Antibody Fv variants against a DUF982 domain-containing protein

The target is a DUF982 domain-containing protein from the Rhizobium/Agrobacterium group. The site is a mostly helical surface with adjoining loops, and the binder is an antibody Fv with a heavy chain (HC) and a light chain (LC).

Target sequence: MTKGTEKEYRIISQAVQAWYRFYGDDWDDEASSFLCSAAIKLYNGGCRSTEDLATTLIGTYVGLAATRVYARSSVTLH

Starting design: VH: QVQLVQSGAEVKKPGSSVKVSCKASGGIFDFDSIHWVRQAPGQGLEWIGRIILILDTANYNQKFKGRATITADKSTSTAYMELSSLRSEDTAVYYCARKDLLNDYPAYYWGQGTLVTVSS VL: QIQLTQSPSSLSASVGDRVTITCSASSSVYSIYWYQQKPGKAPKAWIYYTSNLESGVPSRFSGSGSGTDYTLTISSLQPEDFATYYCQQSSSSPLTFGGGTKVEIK

Computed backbone of the complex, before any changes:
Amino acid sequence: MTKGTEKEYRIISQAVQAWYRFYGDDWDDEASSFLCSAAIKLYNGGCRSTEDLATTLIGTYVGLAATRVYARSSVTLH
Amino acid sequence: QVQLVQSGAEVKKPGSSVKVSCKASGGIFDFDSIHWVRQAPGQGLEWIGRIILILDTANYNQKFKGRATITADKSTSTAYMELSSLRSEDTAVYYCARKDLLNDYPAYYWGQGTLVTVSS
Amino acid sequence: QIQLTQSPSSLSASVGDRVTITCSASSSVYSIYWYQQKPGKAPKAWIYYTSNLESGVPSRFSGSGSGTDYTLTISSLQPEDFATYYCQQSSSSPLTFGGGTKVEIK
């Protein structure tokens, strides 16, 4: 495993954890998978620090409702 | 490829405990959600609970509260489910199922199942 | 908790028949997952997010629905489709499964 890959996954994990701590929501598989996917896209788009990534997730996805499949379909253009 | 291998079948007496293991390979275990689901003979599927490794946090079906304990060992990429105070109605095949939280494609990968027989 | 009621509980159909399985939720859910299980085997993920086929699932399968009412349809039943199909929701804890629909080939 390369150091870059390990660092990337640590940053993504920390950002998703920050989101849950900020909103105080119960853990949810679909929300977590959605947030990980969103974090990966932001990271690849240039958002490379834990703080910036967490701030962006928190500001973009307000609570569990924003992470649901229905909400994803209405927010995300495929 | 993601694979889950479960521990072997067990025969238990009422009142005892069982601990089933589920070893994951492939993917990144820290980003897994490991679910436990059981199926009594000729019956449907029943969710026991899950552990989300990113926070090391387990959540349980209320039906099993106080009897089920779900844990994981990240160093061996192995999840465990322990069920205590066993009764004959706990006889079932116990499955672990893995969701890779890094995957935009939400497939669950299932272990082969572990038959637990509780007999007096 | 959200209860899922599958209908029918079992059915027999001929090769080539169109088969429809329904899944009704006791309250609104965001989406439904479908699993196929053959005797003595673990369930296999079949359809996710209501209408998306898992890799390797034949195109004769489709899923649809919203709110409380969801369906799985097999447009032309094949011998290898004999199995029990389960719906599942994860919109509200605890995760719950439907009771299953056993599909038998005449």

Numbering runs sequentially along each chain and follows no antibody scheme. Binder residues are marked HC or LC, and unmarked residues belong to the target. Nothing here is measured: structures and outcomes alike are computed predictions. Each candidate is made from the reference, the best design up to that point, and is compared with it.

1. HC D30S replaces an aspartate in CDR-H1 that has no consistent contact with the target. In a word, predicted binding is worse. The candidate cannot be placed reliably on the target, so its contacts offer no explanation. The starting design remains the reference.

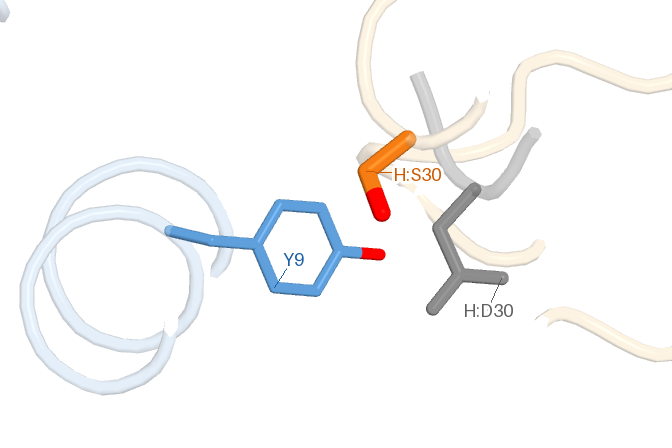
HC D30S is shown with target Tyr9, with the old side chain gray, the new one orange and the target blue, as in all close-ups. Only one of the repeated predictions is pictured each time, with dashes for its possible hydrogen bonds; the text counts only contacts that most of the models share.

2. HC R50Y replaces a CDR-H2 arginine that lies against Trp27, hydrogen-bonds to its backbone and forms a salt bridge with Asp29. The change is predicted to be neutral for binding and is not kept. The tyrosine only rests against Asp29, and HC Phe31 and HC Ile54 lose some packing, while HC Asp104 gains a salt bridge with Lys41. That gain may offset the losses, or the arginine's polar contacts may be worth little.

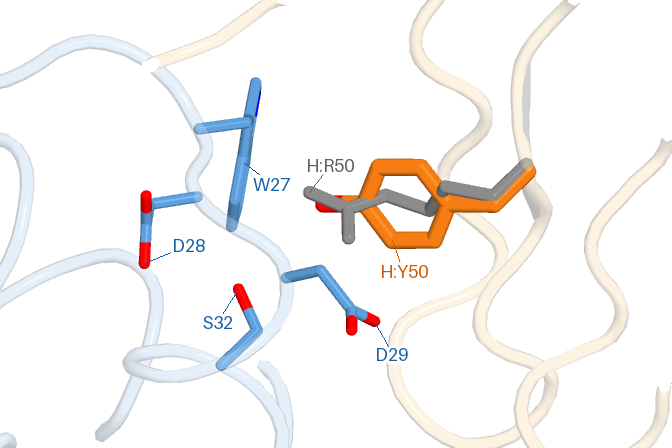
HC R50Y is shown with target Trp27, Asp28, Asp29 and Ser32, with the old binder laid onto the new pose.

3. HC I54D replaces a CDR-H2 isoleucine that touches Ser13, Val16 and Trp27 and hydrogen-bonds through its backbone to Gln17. In terms of predicted binding, this is a step backward from the reference, and the isoleucine stays. No dependable bound structure emerges. A likely reason is that aspartate is costly to strip of water and gains little beside valine and tryptophan.

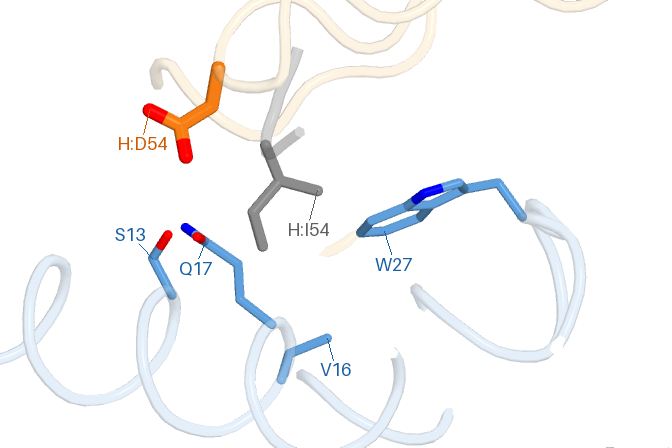
HC I54D is laid onto the earlier design's pose, with target Ser13, Val16, Gln17 and Trp27.

4. LC Y30Q replaces a CDR-L1 tyrosine that leans on Arg68. Predicted affinity is flat, and the reference stands. The glutamine still meets Arg68 and adds a backbone hydrogen bond to Arg72, while LC Ser91 loses its backbone bond to Arg68. The exchange looks even, which suggests that this contact does not need a ring.

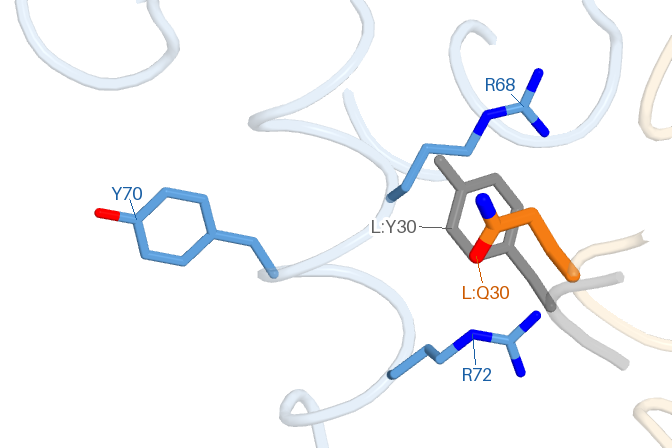
LC Y30Q is shown with target Arg68, Tyr70 and Arg72.

5. LC S91T adds a methyl group to a CDR-L3 serine whose backbone hydrogen-bonds to Arg68. On this prediction, binding would be about the same, so the edit is left out. The threonine only grazes Arg68, implying that the hydrogen bond contributes little.

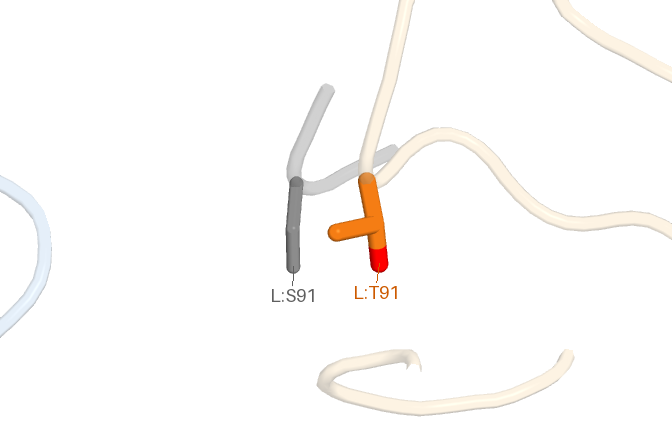
LC S91T is shown with no target residue close enough to draw.

6. LC P94V replaces a CDR-L3 proline that makes no lasting contact with the target. Put briefly, predicted binding is far better, and this candidate becomes the reference. The valine has no regular target partner either. Elsewhere, HC Arg50 loses its hydrogen bond to the Trp27 backbone, and HC Ile54 loses its packing against Ser13 and Trp27. These changes do not explain the gain. Removing the proline's backbone constraint may let the loop settle more favorably.

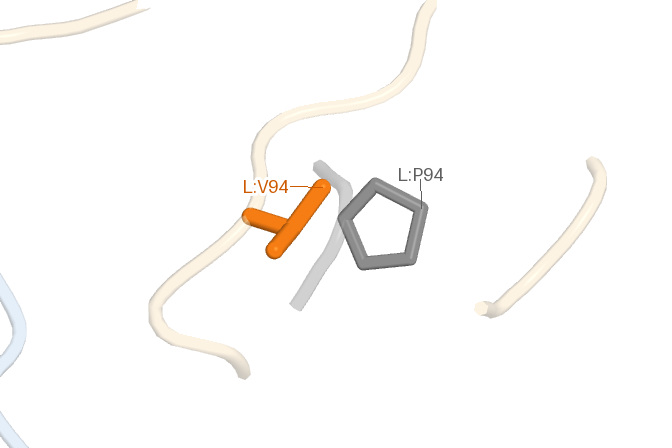
LC P94V is shown with no target residue in drawing range.

7. HC D30S is now made alongside LC Val94, with the aspartate again lacking a stable target contact. The change is computed to be neutral for binding and is not carried forward. The serine does not engage the target either. The contrast with candidate 1 suggests that an edit's effect can depend on the rest of the binder, even on the other chain.

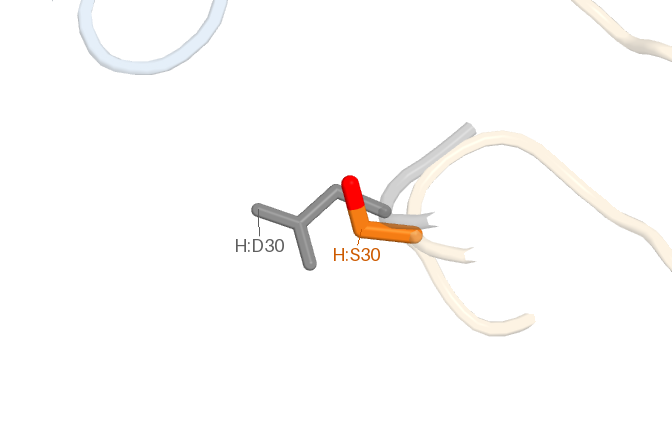
HC D30S is shown with no target residue near enough to include.

8. HC F31I replaces a CDR-H1 phenylalanine nestled among Tyr9, Ile12, Ser13 and Cys36. For predicted binding, this is a large step back from the reference, and the edit is dropped. The isoleucine keeps only Tyr9, and the binder shifts on the target. HC Ile54 gains contact with Ser13, while HC Leu55 leaves Tyr20 and HC Thr57 leaves Trp27. A shorter, branched side chain probably cannot span the helical surface that the ring covers.

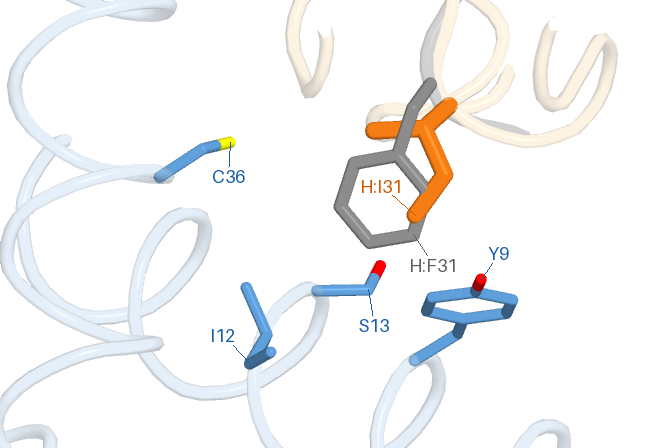
HC F31I is shown with target Tyr9, Ile12, Ser13 and Cys36.

9. HC F31R puts a long, charged side chain in place of the same ring, among the same target residues. Predicted affinity goes down, and the reference is unchanged. The arginine touches only Tyr9, HC Ile28 comes off that residue, and HC Ile54 trades Val16 and Gln17 for Ser13 and Cys36. Length alone seems insufficient, perhaps because a flexible, charged group is a poor match for this largely nonpolar patch.

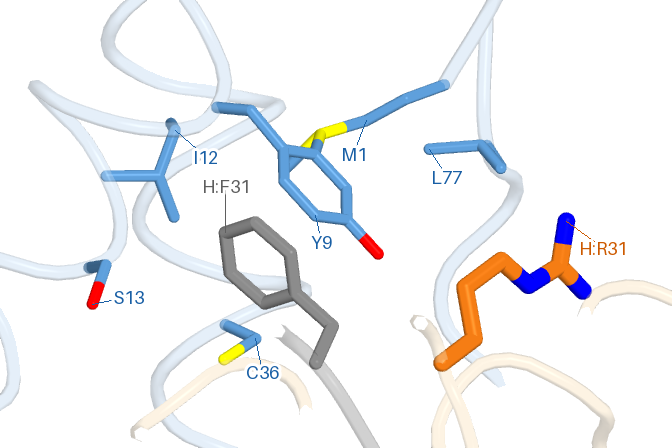
HC F31R is shown with target Met1, Tyr9, Ile12, Ser13, Cys36 and Leu77.

10. HC F31Y adds a hydroxyl to the ring that contacts Tyr9, Ile12, Ser13 and Cys36. As modelled, binding would be essentially no different, and phenylalanine is retained. The tyrosine holds Tyr9 and Cys36 and reaches Ile40 in place of Ile12 and Ser13, although HC Ile28 and HC Leu102 lose Tyr9. An aromatic ring bridging Tyr9 and Cys36 may be what counts.

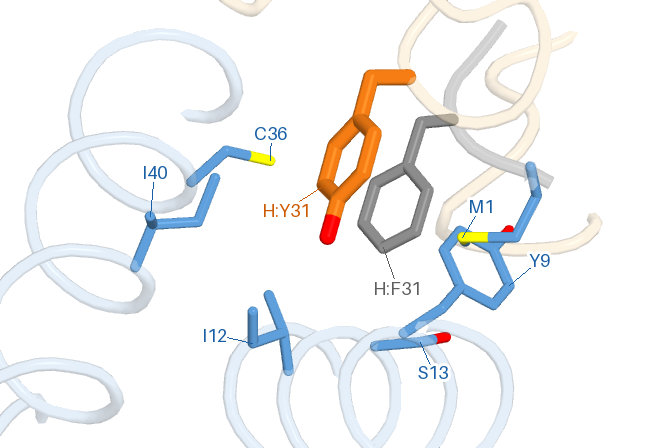
HC F31Y is shown with target Met1, Tyr9, Ile12, Ser13, Cys36 and Ile40.

11. HC F31L exchanges that phenylalanine, which stretches from Tyr9 to Cys36, for an aliphatic side chain. The short verdict on predicted binding is far worse, and the edit is discarded. Leucine touches Tyr9 and Ser13 but misses Ile12 and Cys36. Across the series, hydrophobicity alone appears inadequate: only the aromatic residues reach Cys36, and only they maintain predicted binding.

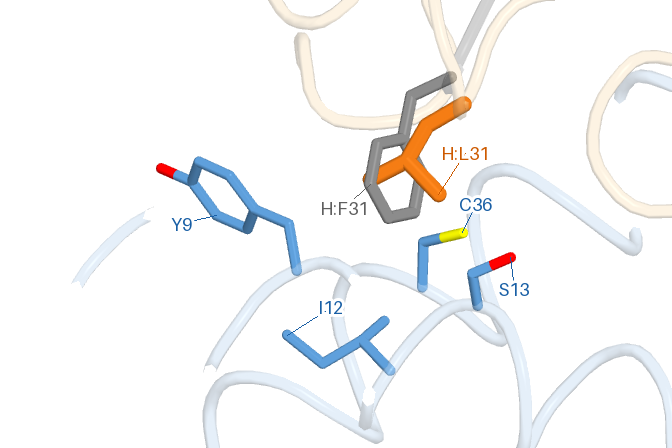
HC F31L is shown with target Tyr9, Ile12, Ser13 and Cys36.

12. HC P106G replaces a CDR-H3 proline with no persistent target contact. The change is predicted to help binding, and it joins LC P94V in the reference. The glycine has no steady partner itself, but nearby HC Asp104 gains packing against Ser33 and a salt bridge with Arg72, and HC Tyr108 settles against Asp29. A more flexible backbone plausibly lets these neighbors fit the target more closely.

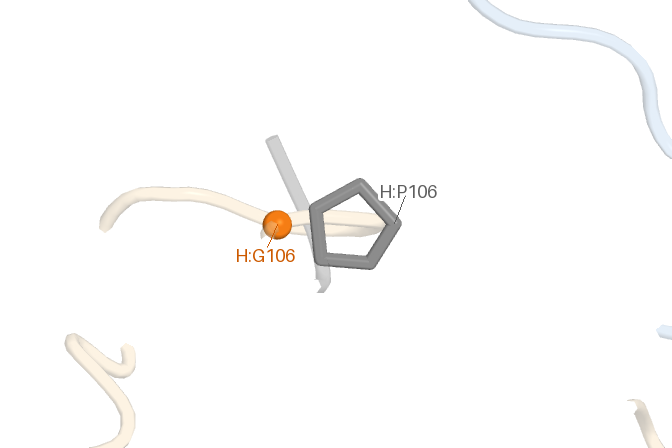
HC P106G is shown with no target residue close enough to draw.

13. LC S90E replaces a CDR-L3 serine that hydrogen-bonds to Glu30. In terms of expected binding, the candidate falls far behind the reference, so the serine stays. Its position on the target is too uncertain to read contacts from. The likely problem is that a small hydrogen-bond donor gives way to a larger, negative side chain beside a target carboxylate.

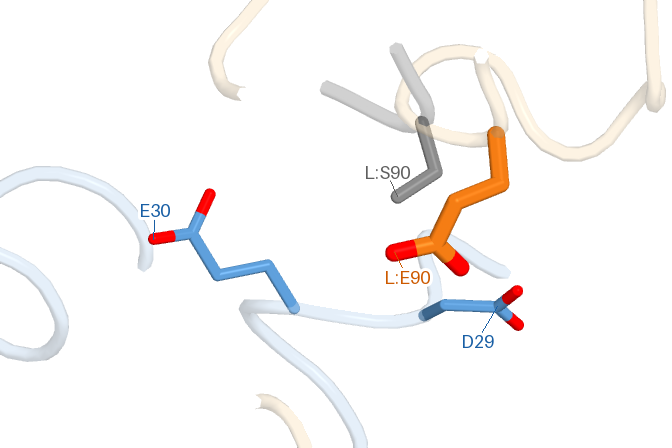
LC S90E is shown with target Asp29 and Glu30.

14. HC L102F enlarges a CDR-H3 leucine that rests against Tyr9. Predicted affinity drops sharply, and the edit is not kept. The phenylalanine touches Tyr9, Ile12 and Cys36, but HC Phe31 loses Ile12 and HC Leu55 loses Tyr20. The new ring may compete for the surface that HC Phe31 already uses, so wider contact at one position need not mean a better interface.

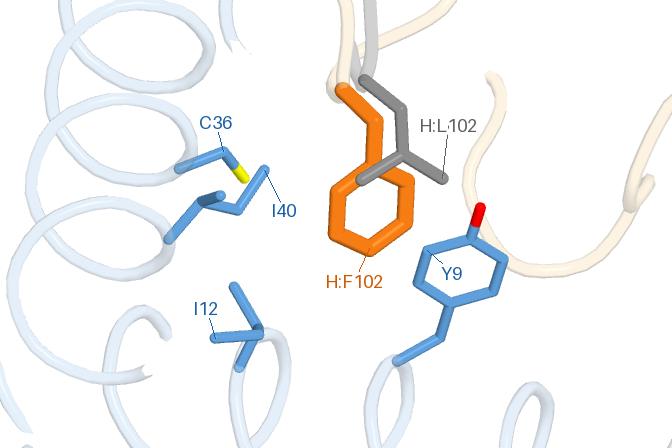
HC L102F is shown with target Tyr9, Ile12, Cys36 and Ile40.

15. HC I52D puts a negative charge in place of a CDR-H2 isoleucine that lies against Trp27. On this prediction, binding would be stronger, and the candidate becomes the reference. The aspartate still touches Trp27, and HC Ile54 regains it. HC Lys99 forms a salt bridge with Glu30, and LC Ser92 makes a backbone hydrogen bond to Asp28. In exchange, Asp29 loses its salt bridge with HC Arg50 and its packing with HC Tyr108, and HC Leu101 leaves Ser32. The benefit probably comes from this wider rearrangement, since the aspartate gains no target partner of its own.

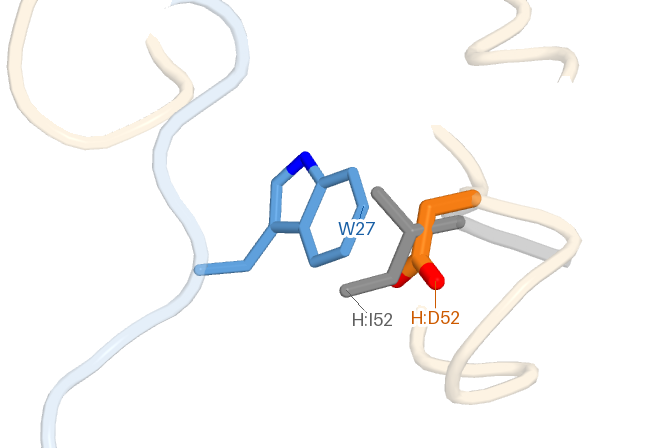
HC I52D is shown with target Trp27.

16. HC L102P replaces the CDR-H3 leucine on Tyr9 with a compact, cyclic residue. Summed up in a word, predicted binding is worse, and the reference holds. The proline leaves Tyr9 and only brushes Cys36 and Ile40. A new hydrogen bond from HC Tyr105 to Ser74 and packing of LC Tyr30 against Glu30 apparently do not compensate. Together with candidate 14, this suggests that leucine is suitably sized to reach Tyr9 without crowding its neighbors.

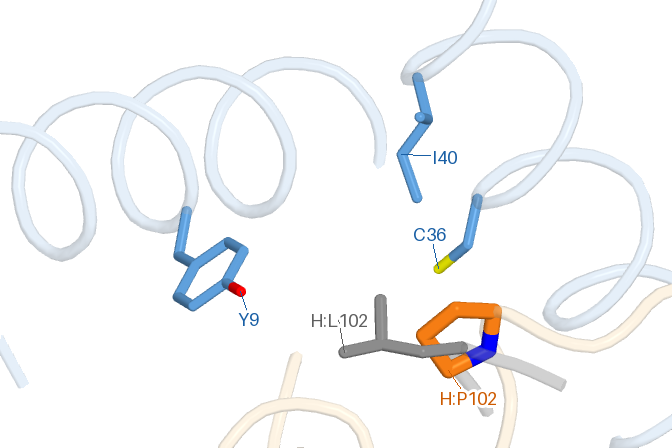
HC L102P is shown with target Tyr9, Cys36 and Ile40.

17. HC N103K replaces a CDR-H3 asparagine in marginal contact with Ser33. The change is expected to be neutral for binding and is not adopted. The lysine hydrogen-bonds to Ser33 through its backbone, and its charge finds no target partner, which may be why the edit matters little.

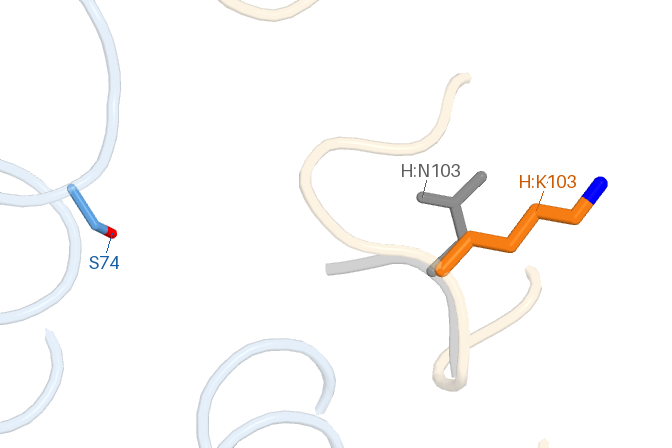
HC N103K is shown with target Ser74.

The best design overall is candidate 15, which carries LC P94V and HC I52D/P106G. Its predicted binding is far better than that of the starting design, and its interface is modelled with confidence.

Final design: VH: QVQLVQSGAEVKKPGSSVKVSCKASGGIFDFDSIHWVRQAPGQGLEWIGRIDLILDTANYNQKFKGRATITADKSTSTAYMELSSLRSEDTAVYYCARKDLLNDYGAYYWGQGTLVTVSS VL: QIQLTQSPSSLSASVGDRVTITCSASSSVYSIYWYQQKPGKAPKAWIYYTSNLESGVPSRFSGSGSGTDYTLTISSLQPEDFATYYCQQSSSSVLTFGGGTKVEIK

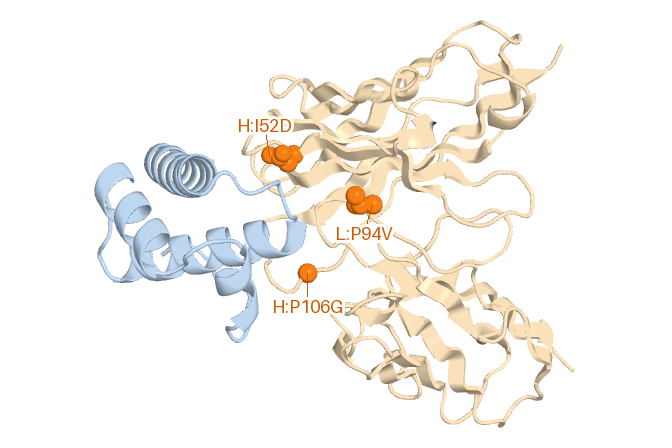
The whole final complex is shown with the target pale blue, the binder pale orange and the side chains that differ from the start as orange spheres.

On the target's helical face, the predictions favor well-fitted nonpolar side chains. HC 31 needs an aromatic ring, phenylalanine or tyrosine, spanning Tyr9 and Cys36, and leucine is preferred beside it at HC 102. HC Ile54 and HC Leu55 cover the neighboring patch of Val16, Gln17, Tyr20 and Trp27. Contact with Trp27 does not always call for a hydrophobic residue, however, as aspartate is favored over isoleucine at HC 52.

Around the target's acidic stretch, the favored design supplies hydrogen-bond donors and a positive charge. HC Ser33, HC His35 and HC Tyr108 bond to Asp29, while LC Tyr33, LC Ser90 and HC Lys99 meet Glu30. Of these, only LC Ser90 is tested by an edit. Outside direct contact, the predictions prefer valine at LC 94 and glycine at HC 106 to proline, and the edits tried at HC 50, HC 103, LC 30 and LC 91 make little difference. They argue against isoleucine, leucine or arginine at HC 31, phenylalanine or proline at HC 102, and an acidic side chain at HC 54 or LC 90.